# Engineering an antibody Fv against a FeoA domain

The target is a FeoA domain-containing protein from Actinomycetaceae. Its binding site centres on a loop bearing a phenylalanine, beside a strand and the start of a helix.

Target sequence: MTATEMPLARARAGSLVELTNLHMPTTLRMQELGLRAGAHAAVAARGAFGGVVLNVAGSRLAVDRHSAQLITVRTLGDAA

Starting Fv: VH: EVQLVESGPSLVKPSQTLSLTCSVTGDSMTYVSWNWIRKFPGNKLEFMGYIYDDGYIIYKPSLKSRISITRDTSKNQYFLQLNSVTAEDTATYYCARYKQDEDNDIVTDAYWGQGTSVTVSS VL: DIQMTQTTSSLSASLGDGITISCRASQDISNILNWYQQKPDGTVKLLIYYASKLASGVPSRFSGSGSGTDYSLTISNLEQEDIATYFCQQYGTMPLTFGGGTKLEIK

Backbone model:
């Protein structure tokens, strides 16, 4: 594990991230939005129960806490 | 069907630790949080904190220095400890299970216990 | 913290009437709001989730509406069993916060 990677569940709102690994099967919704290793997403919000809302290519995707623990990301900076 | 029962002392002296148990019967589920909520004598409700099904814990910031939530999964029990209590901690204490949709953060079910009344007095 | 305000602390109504209970949030909560019923014996039941969706087992005479900062619970065709306190809760932003409750009495 590199020092720059973290679970998506730990990413802060307002950050831009690159997905580095998905340790779970992707849902159809995730596939439709191109959410795969190498994809860029902005962390739009964090949910009250530990989930994460992403902006991916102009669309919002809510990711539950369990899935957010199984997705690793690298922080690219603040979202524009 | 899920049932929650709070138990513990009904009277606690100031400066002591309040310890409560939430005993749960029924099926275990994922995508759930076990919440502690209290109702003060004026009927005001206050969220205190939760433990999620994976052990993730959140406390209300104003209580963070005094509160501890833990669990014993083998007994299906959830515990609240509130340190250094004062008369202002007199309330009815509830545990509540909130279930979330697998695909988003929307709470689709919530089950509350009956509540247990706690008085903090000399 | 997001403040949830129920300006009406108590209501009195007759069997068969309809009532509406209001809940206002101090900021936009994007429909991330529940309504609960607490019976006099202390039992708490989820009535409405996500502002307008009916919880399992709840009679259709209960309905929720609203958006943004303003939300309402409507109970039509009141029955004796509806004697209770009704409160809203937002769960979009930590800490979770509750309205002050509205006590319903039946004449």
């Amino acid at each position: 594990m590199t020092a720059t990677e973290m679970p998506l569940a730990r990413a802060r709102a307002g950050s831009l991230v690159e997905l580095t690994n998905l340790h779970m099967p992707t849902t159809l919704r995730m596939q439709e939005l191109g959410l795969r290793a190498g994809a860029h997403a902005a962390v739009a919000a964090r949910g009250a129960f530990g989930g994460v809302v992403l902006n991916v290519a102009g669309s919002r995707l809510a990711v539950d806490r369990h899935s957010a623990q199984l997705i690793t990301v690298r922080t690219l900076g603040d979202a524009a | 069907e899920v049932q929650l029962v709070e138990s513990g002392p009904s009277l606690v002296k100031p400066s002591q630790t309040l310890s409560l148990t939430c005993s749960v019967t029924g099926d275990s589920m994922t995508y759930v949080s076990w919440n502690w909520i209290r109702k003060f004598p004026g009927n005001k409700l206050e969220f205190m904190g939760y433990i999620y099904d994976d052990g993730y814990i959140i406390y209300k910031p104003s209580l963070k220095s005094r509160i501890s939530i833990t669990r014993d999964t083998s007994k299906n029990q959830y515990f609240l400890q509130l340190n250094s209590v004062t008369a202002e901690d007199t309330a009815t204490y509830y545990c509540a299970r909130y279930k979330q949709d697998e695909d988003n953060d929307i709470v689709t079910d919530a089950y509350w216990g009956q509540g247990t009344s706690v008085t903090v007095s000399s | 913290d997001i403040q949830m305000t129920q300006t009406t602390s108590s209501l009195s109504a007759s069997l068969g009437d309809g009532i509406t209970i209001s809940c206002r949030a101090s900021q936009d909560i994007s429909n991330i709001l529940n309504w609960y019923q607490q019976k006099p014996d202390g039992t708490v039941k989820l009535l409405i989730y996500y502002a307008s969706k009916l919880a399992s087992g709840v009679p259709s005479r209960f309905s929720g509406s609203g958006s943004g900062t303003d939300y309402s619970l409507t109970i039509s065709n009141l029955e004796q069993e509806d004697i209770a306190t009704y409160f809203c809760q937002q769960y979009g932003t930590m800490p979770l916060t509750f309205g002050g409750g509205t006590k319903l009495e039946i004449k």

Numbering runs sequentially along each chain, and residues without a heavy-chain or light-chain label belong to the target. Initially, both antibody chains surround Ala48 and Phe49, while the heavy chain also meets Ala62, Asp64, Arg65 and His66. All structures and effects on binding here are computational predictions, not measurements.

## Trial 1

Heavy-chain Y52W/D54F leaves the Fv an equally good predicted binder, in a different pose. Heavy-chain Tyr52 lies against Arg65 and His66, whereas the tryptophan meets Gly47 and Ala48 and hydrogen-bonds to the Arg46 backbone. Heavy-chain Phe54 gives up the aspartate's salt bridge to Arg65 and finds no lasting partner. Gains may offset losses, and the starting design stays.

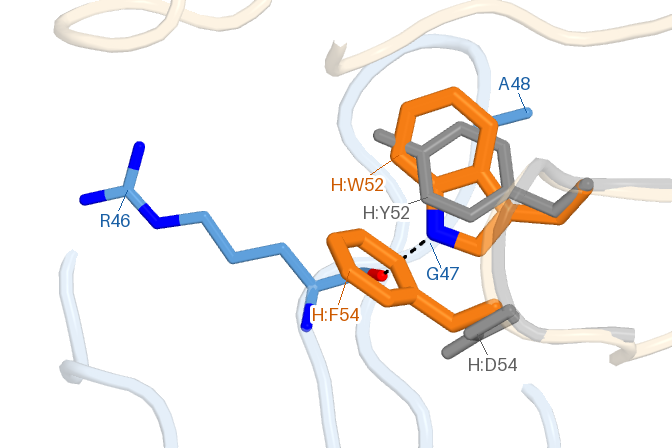
Heavy-chain Y52W/D54F in the new pose near Arg46, Gly47 and Ala48, with old side chains gray, new ones orange and target residues blue. The close-ups each come from a single predicted structure, whose polar contacts are dashed; the description keeps to bonds found in a majority of the models.

## Trial 2

With heavy-chain D105E and light-chain Y91G, the Fv is expected to bind less tightly. Heavy-chain Asp105 only grazes the target, but light-chain Tyr91 rests against Phe49. Glycine may leave that ring less enclosed, although the variant has no reliable pose to confirm this.

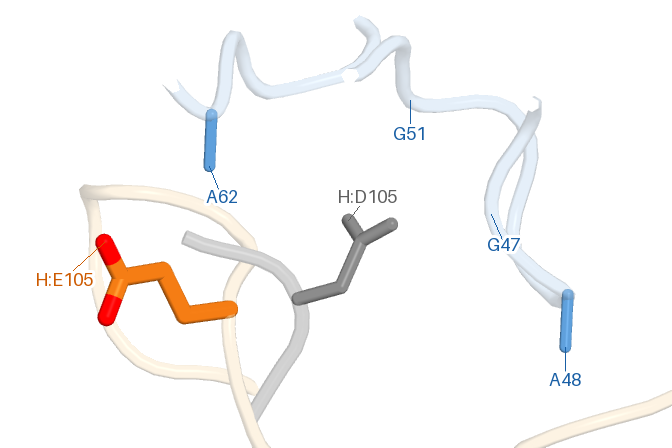
Heavy-chain D105E, overlaid on the earlier pose, near Gly47, Ala48, Gly51 and Ala62.

## Trial 3

With heavy-chain Y52E/D105S in place, predicted binding is weaker than for the starting design. Glutamate removes the aromatic ring that lies against Arg65 and His66, while serine replaces a marginal contact. The ring seems the greater loss, but the variant's placement is uncertain.

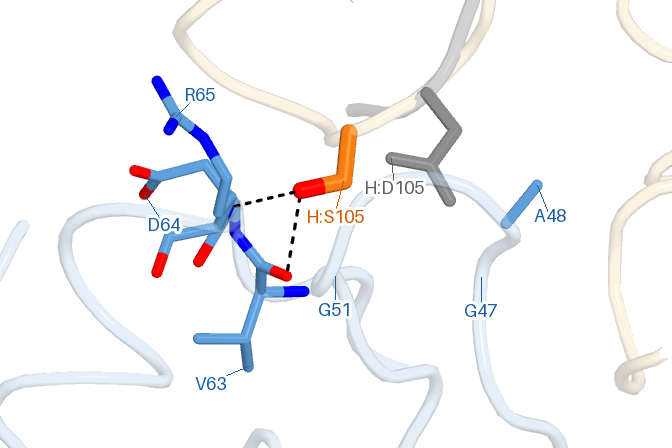
Heavy-chain D105S near Gly47, Ala48, Gly51 and Asp64.

## Trial 4

The heavy-chain Y31H/Y50F variant is predicted to perform worse than the starting design. Heavy-chain Tyr50 hydrogen-bonds to the Ala48 backbone, and phenylalanine lacks the necessary hydroxyl. Histidine shrinks the side chain touching Asp64 and His66. Without a dependable pose, either change could be responsible.

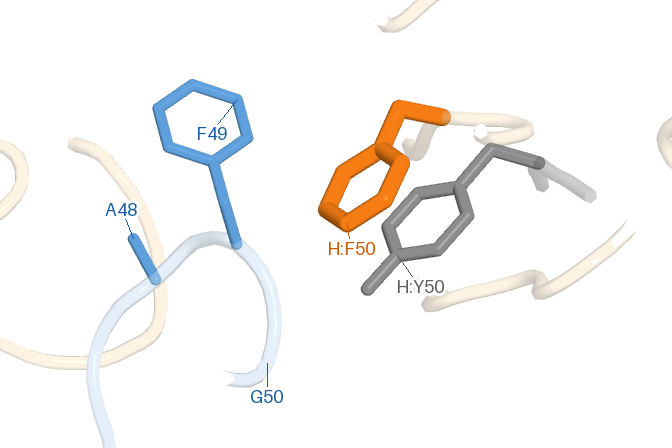
Heavy-chain Y50F beside Ala48, Phe49 and Gly50.

## Trial 5

Heavy-chain Y52F/Y56D leaves the Fv a weaker predicted binder. Both original tyrosines contact Arg65, whose flat, charged end suits aromatic neighbours. Aspartate could in principle pair with it, but no clear pose emerges, and the added charge apparently fails to repay the loss of a ring and a hydroxyl.

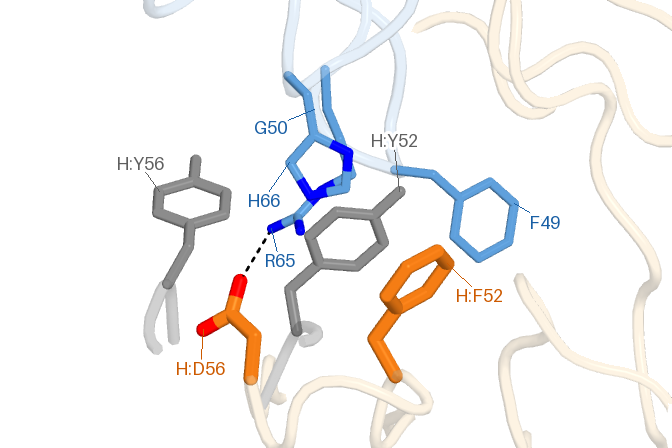
Heavy-chain Y52F/Y56D near Phe49, Gly50, Arg65 and His66.

## Trial 6

With heavy-chain Y31W/Y56T, the Fv is expected to bind less tightly. Tryptophan adds bulk where tyrosine meets Asp64 and His66, and threonine removes a ring from beside Arg65. Crowding and lost packing are both plausible, but the modelled complex is too uncertain to distinguish them.

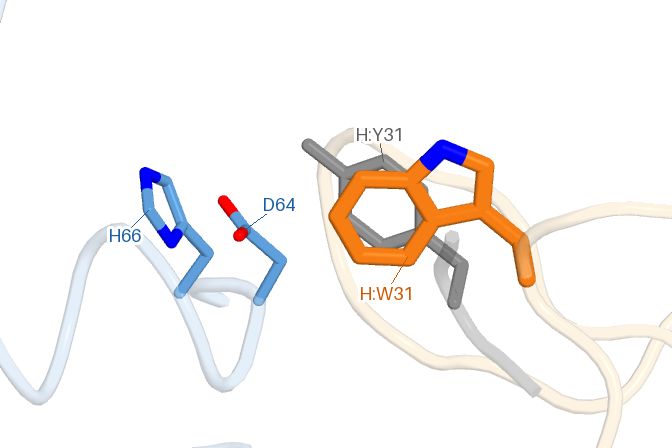
Heavy-chain Y31W beside Asp64 and His66.

## Trial 7

With heavy-chain D105N/V107D in place, computed binding is weaker, so the starting design remains the best so far. Asparagine neutralizes a residue that scarcely reaches the target, while aspartate replaces a valine touching Phe49. Burying a charge beside that ring is probably costly, though no trustworthy pose shows it.

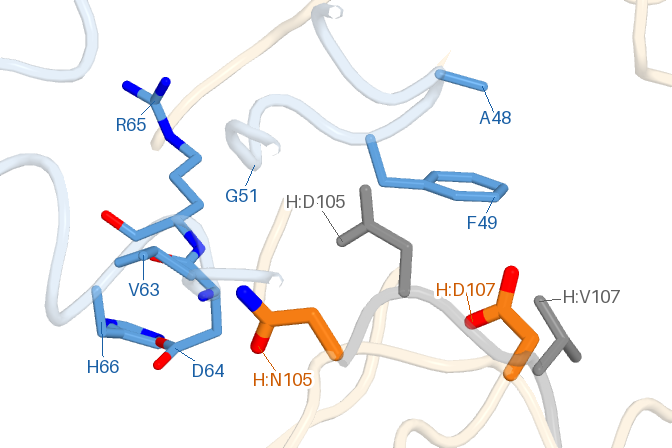
Heavy-chain D105N/V107D, overlaid on the earlier pose, near Ala48, Phe49, Asp64 and Arg65.

## Trial 8

The variant with heavy-chain N104T and light-chain S30V is predicted to perform better, and both mutations are carried forward. Heavy-chain Thr104 keeps the asparagine's contact with Ala62. Light-chain Ser30 has no stable partner, but valine nestles against Ala44, Ala45, Val53 and Arg60, a largely nonpolar strand surface suited to its methyl groups.

Elsewhere, heavy-chain Asp103 gains a backbone-to-backbone hydrogen bond with Asp64, and heavy-chain Asp105 moves against that same acid despite their like charges. Heavy-chain Tyr31 leaves Asp64 and His66, and heavy-chain Asp53 loses its bond to His66. The new nonpolar patch may explain the gain, but neither mutation is tested alone.

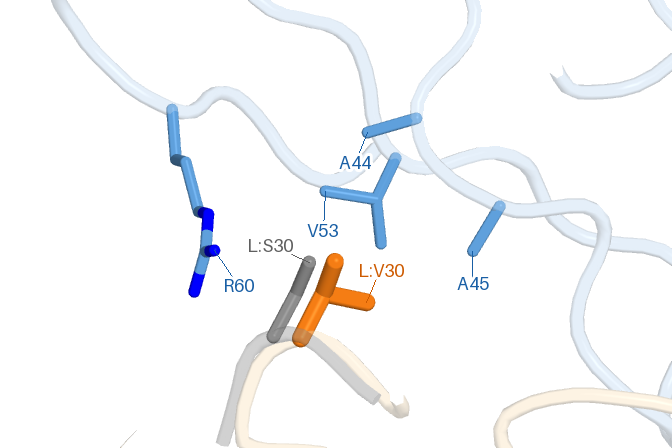
Light-chain S30V in the new pose, with Ala44, Ala45, Val53 and Arg60.

## Trial 9

Heavy-chain D103H with light-chain M94W gives a weaker predicted binder than the best design so far. Histidine still touches Thr27 but loses the backbone bond to Asp64, and tryptophan only brushes Ala48, where methionine fits closely. Light-chain Val30 also loses Ala44. These losses apparently outweigh renewed contacts with His66 and reduced repulsion at Asp64.

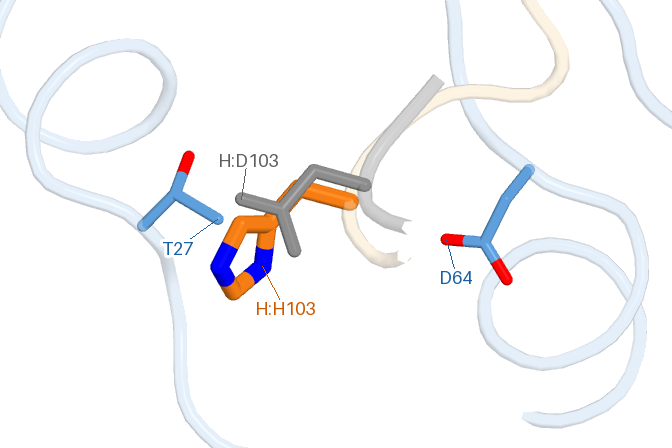
Heavy-chain D103H with Thr27 and Asp64.

## Trial 10

With heavy-chain I106L and light-chain I32T, the Fv is expected to bind far less tightly. Heavy-chain Ile106 covers Ala62, and light-chain Ile32 covers Val53. Altered branching at one and added polarity at the other may spoil the fit to these nonpolar residues, although the variant cannot be placed reliably.

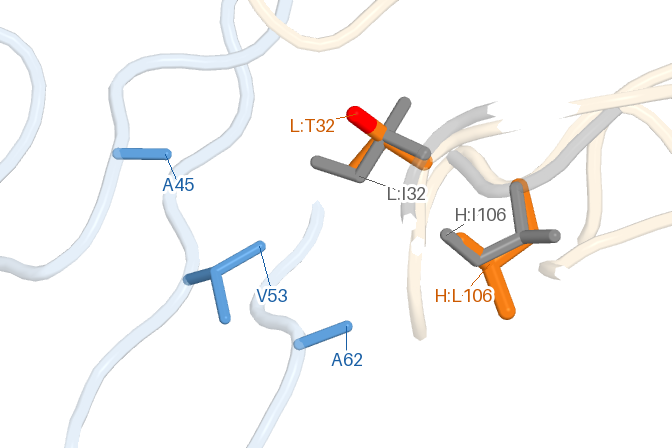
Light-chain I32T and heavy-chain I106L near Ala45, Val53 and Ala62.

## Trial 11

With light-chain I32L/Y91S in place, predicted binding is stronger, and this becomes the best design so far. Leucine trades isoleucine's packing against Val53 for glancing contacts with Ala45, Gly47 and Val53. Serine preserves both the Phe49 contact and a backbone-to-backbone hydrogen bond with Ala48, which needs no ring.

The benefit may be indirect. Heavy-chain Tyr52 now touches Phe49 and bonds to its backbone, while heavy-chain Asp105 meets Arg65 and its charge no longer crowds Asp64. Heavy-chain Ser33, however, loses Phe49.

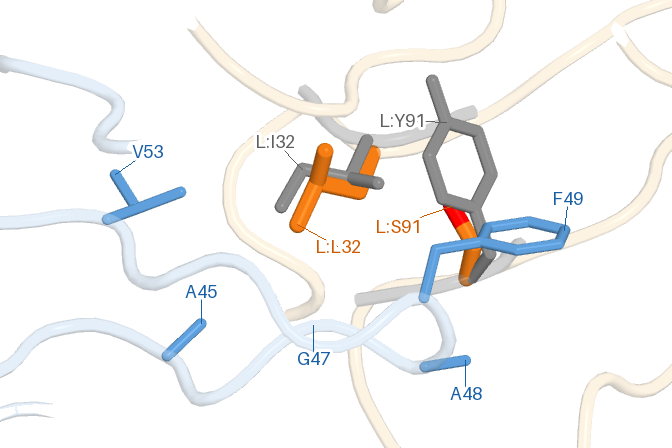
Light-chain I32L/Y91S near Ala45, Gly47, Ala48, Phe49 and Val53.

## Trial 12

The heavy-chain Y50M/Y56D variant is predicted to perform far worse than the best design so far. Methionine still touches Phe49 but loses the hydrogen bond to the Ala48 backbone. Aspartate replaces aromatic packing against Arg65 with a salt bridge, and the charge of heavy-chain Asp105 again approaches Asp64. The new ion pair seems unable to cover these costs.

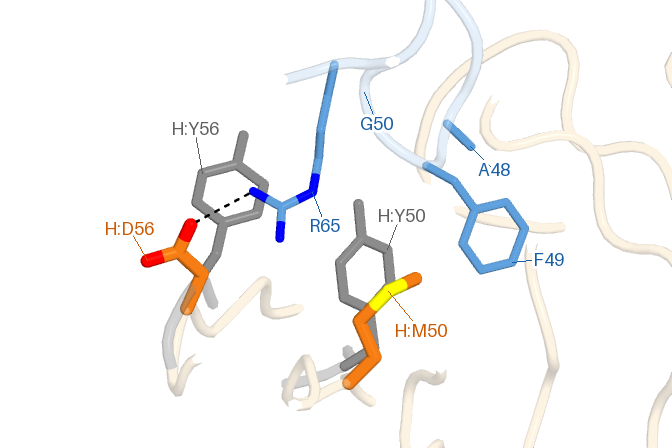
Heavy-chain Y50M/Y56D with Ala48, Phe49, Gly50 and Arg65.

## Trial 13

Heavy-chain Q100L with light-chain S91Y makes the Fv a stronger predicted binder, and both are kept. Leucine, like glutamine, touches Phe49, but offers it a wholly nonpolar side chain. The restored light-chain Tyr91 retains the Ala48 bond and the Phe49 contact.

Heavy-chain Tyr31 regains His66, heavy-chain Ser33 regains Phe49, and heavy-chain Asp105 bonds to the Gly51 backbone. In exchange, heavy-chain Tyr52 stops packing against Phe49 and heavy-chain Asp54 loses a bond to His66. A more hydrophobic pocket is a reasonable explanation, to which either mutation could contribute.

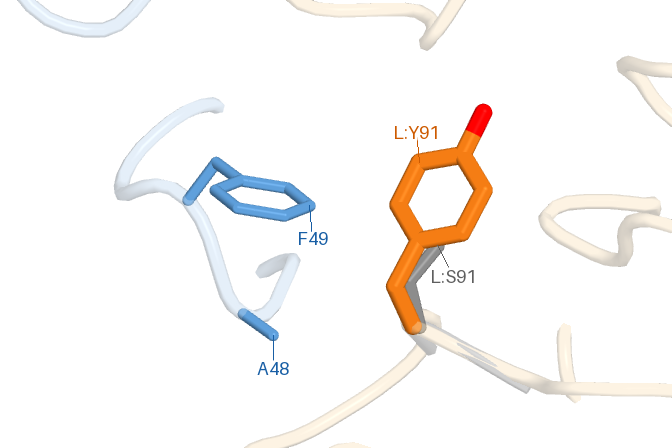
Light-chain S91Y beside Ala48 and Phe49.

## Trial 14

With light-chain G92V/T93G, the Fv is expected to bind less tightly. Both original residues only skim the target. Valine adds a backbone-to-backbone hydrogen bond with Ala48, while the new glycine remains peripheral. The cost may lie elsewhere: light-chain Met94 loses Ala48, heavy-chain Tyr31 loses His66, and heavy-chain Tyr52 loses its bond to Phe49.

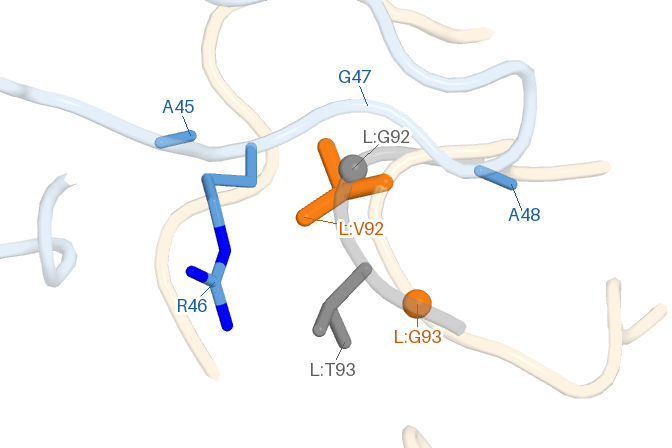
Light-chain G92V/T93G near Ala45, Arg46, Gly47 and Ala48.

## Trial 15

With heavy-chain Y52L and light-chain G92V in place, computed binding is far weaker than for the best design so far. Valine again bonds to Ala48. Leucine lacks the hydroxyl to bond to the Phe49 backbone and hardly reaches Arg65. Despite new packing along the target loop, heavy-chain Tyr31, Tyr98 and Asp103 lose His66, Phe49 and Thr27, respectively. The larger drop than in trial 14 suggests that heavy-chain Tyr52 matters in this pose.

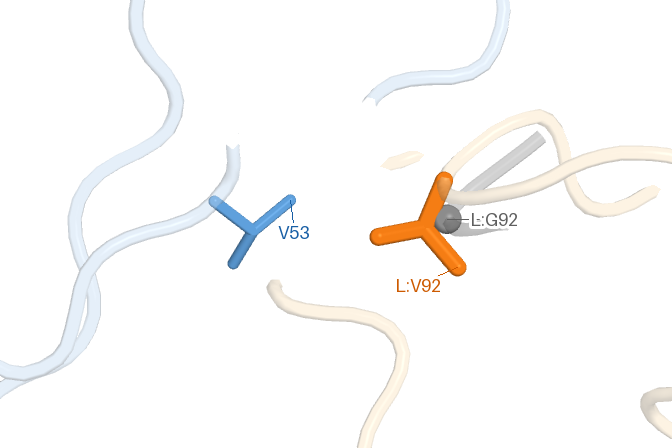
Light-chain G92V in the new pose, with Val53.

## Trial 16

The variant with heavy-chain D105E and light-chain L32R is predicted to perform far worse. Glutamate keeps the bonds to the Gly51 and Arg65 backbones, but the longer side chain puts its charge near Asp64. Arginine finds no lasting contact where leucine brushes Gly47 and Val53. Heavy-chain Asp103 loses Thr27 and Asp64, and heavy-chain Tyr52 loses its Phe49 bond. Repulsion and a charge beside a nonpolar surface may both contribute.

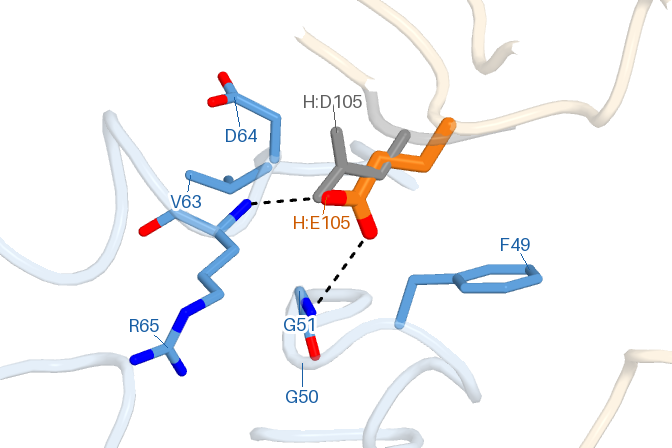
Heavy-chain D105E near Phe49, Gly51, Asp64 and Arg65.

## What the target wants from a binder

The best design comes from trial 13. It carries heavy-chain Q100L/N104T and light-chain S30V/I32L, and its predicted binding is far better than at the start, with a confidently modelled interface.

Final Fv: VH: EVQLVESGPSLVKPSQTLSLTCSVTGDSMTYVSWNWIRKFPGNKLEFMGYIYDDGYIIYKPSLKSRISITRDTSKNQYFLQLNSVTAEDTATYYCARYKLDEDTDIVTDAYWGQGTSVTVSS VL: DIQMTQTTSSLSASLGDGITISCRASQDIVNLLNWYQQKPDGTVKLLIYYASKLASGVPSRFSGSGSGTDYSLTISNLEQEDIATYFCQQYGTMPLTFGGGTKLEIK

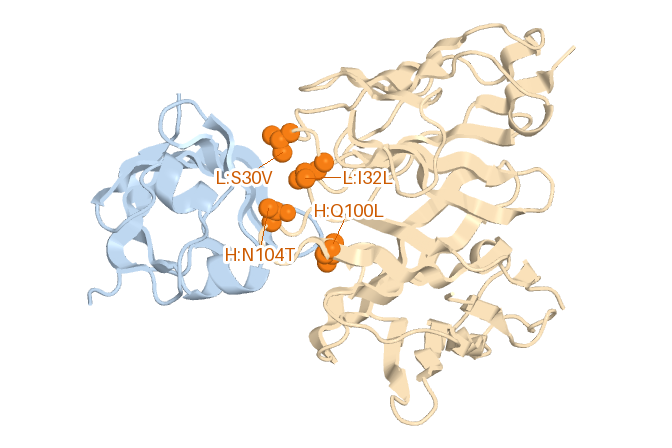
The final complex, with the target pale blue, the Fv pale orange and side chains that differ from the start as orange spheres.

Because the mutations come in pairs, individual preferences are inferences. The predictions favor an uncharged, largely hydrophobic pocket for Phe49, built from heavy-chain Ser33, Tyr50, Tyr98, Leu100 and Val107 and light-chain Tyr91 and Leu96. Serine is also tolerated at light-chain position 91. Over the target's strands, they favor aliphatic residues at light-chain positions 30 and 32, with heavy-chain Thr104 and Ile106 against Ala62.

Around this core, the favored polar contacts mostly reach the target's backbone, through heavy-chain Tyr50, Tyr52, Asp103 and Asp105 and light-chain Tyr91. Arg65 is best served by the rings of heavy-chain Tyr52 and Tyr56 and the charge of heavy-chain Asp54.

The predictions disfavor variants that strip the rings or hydroxyls from these tyrosines, although heavy-chain Y52W/D54F breaks even in another pose. They also argue against charge in the Phe49 pocket, polar residues at light-chain position 32, and a longer acid beside Asp64. An added hydrogen bond or salt bridge is a poor trade when established contacts are lost with it.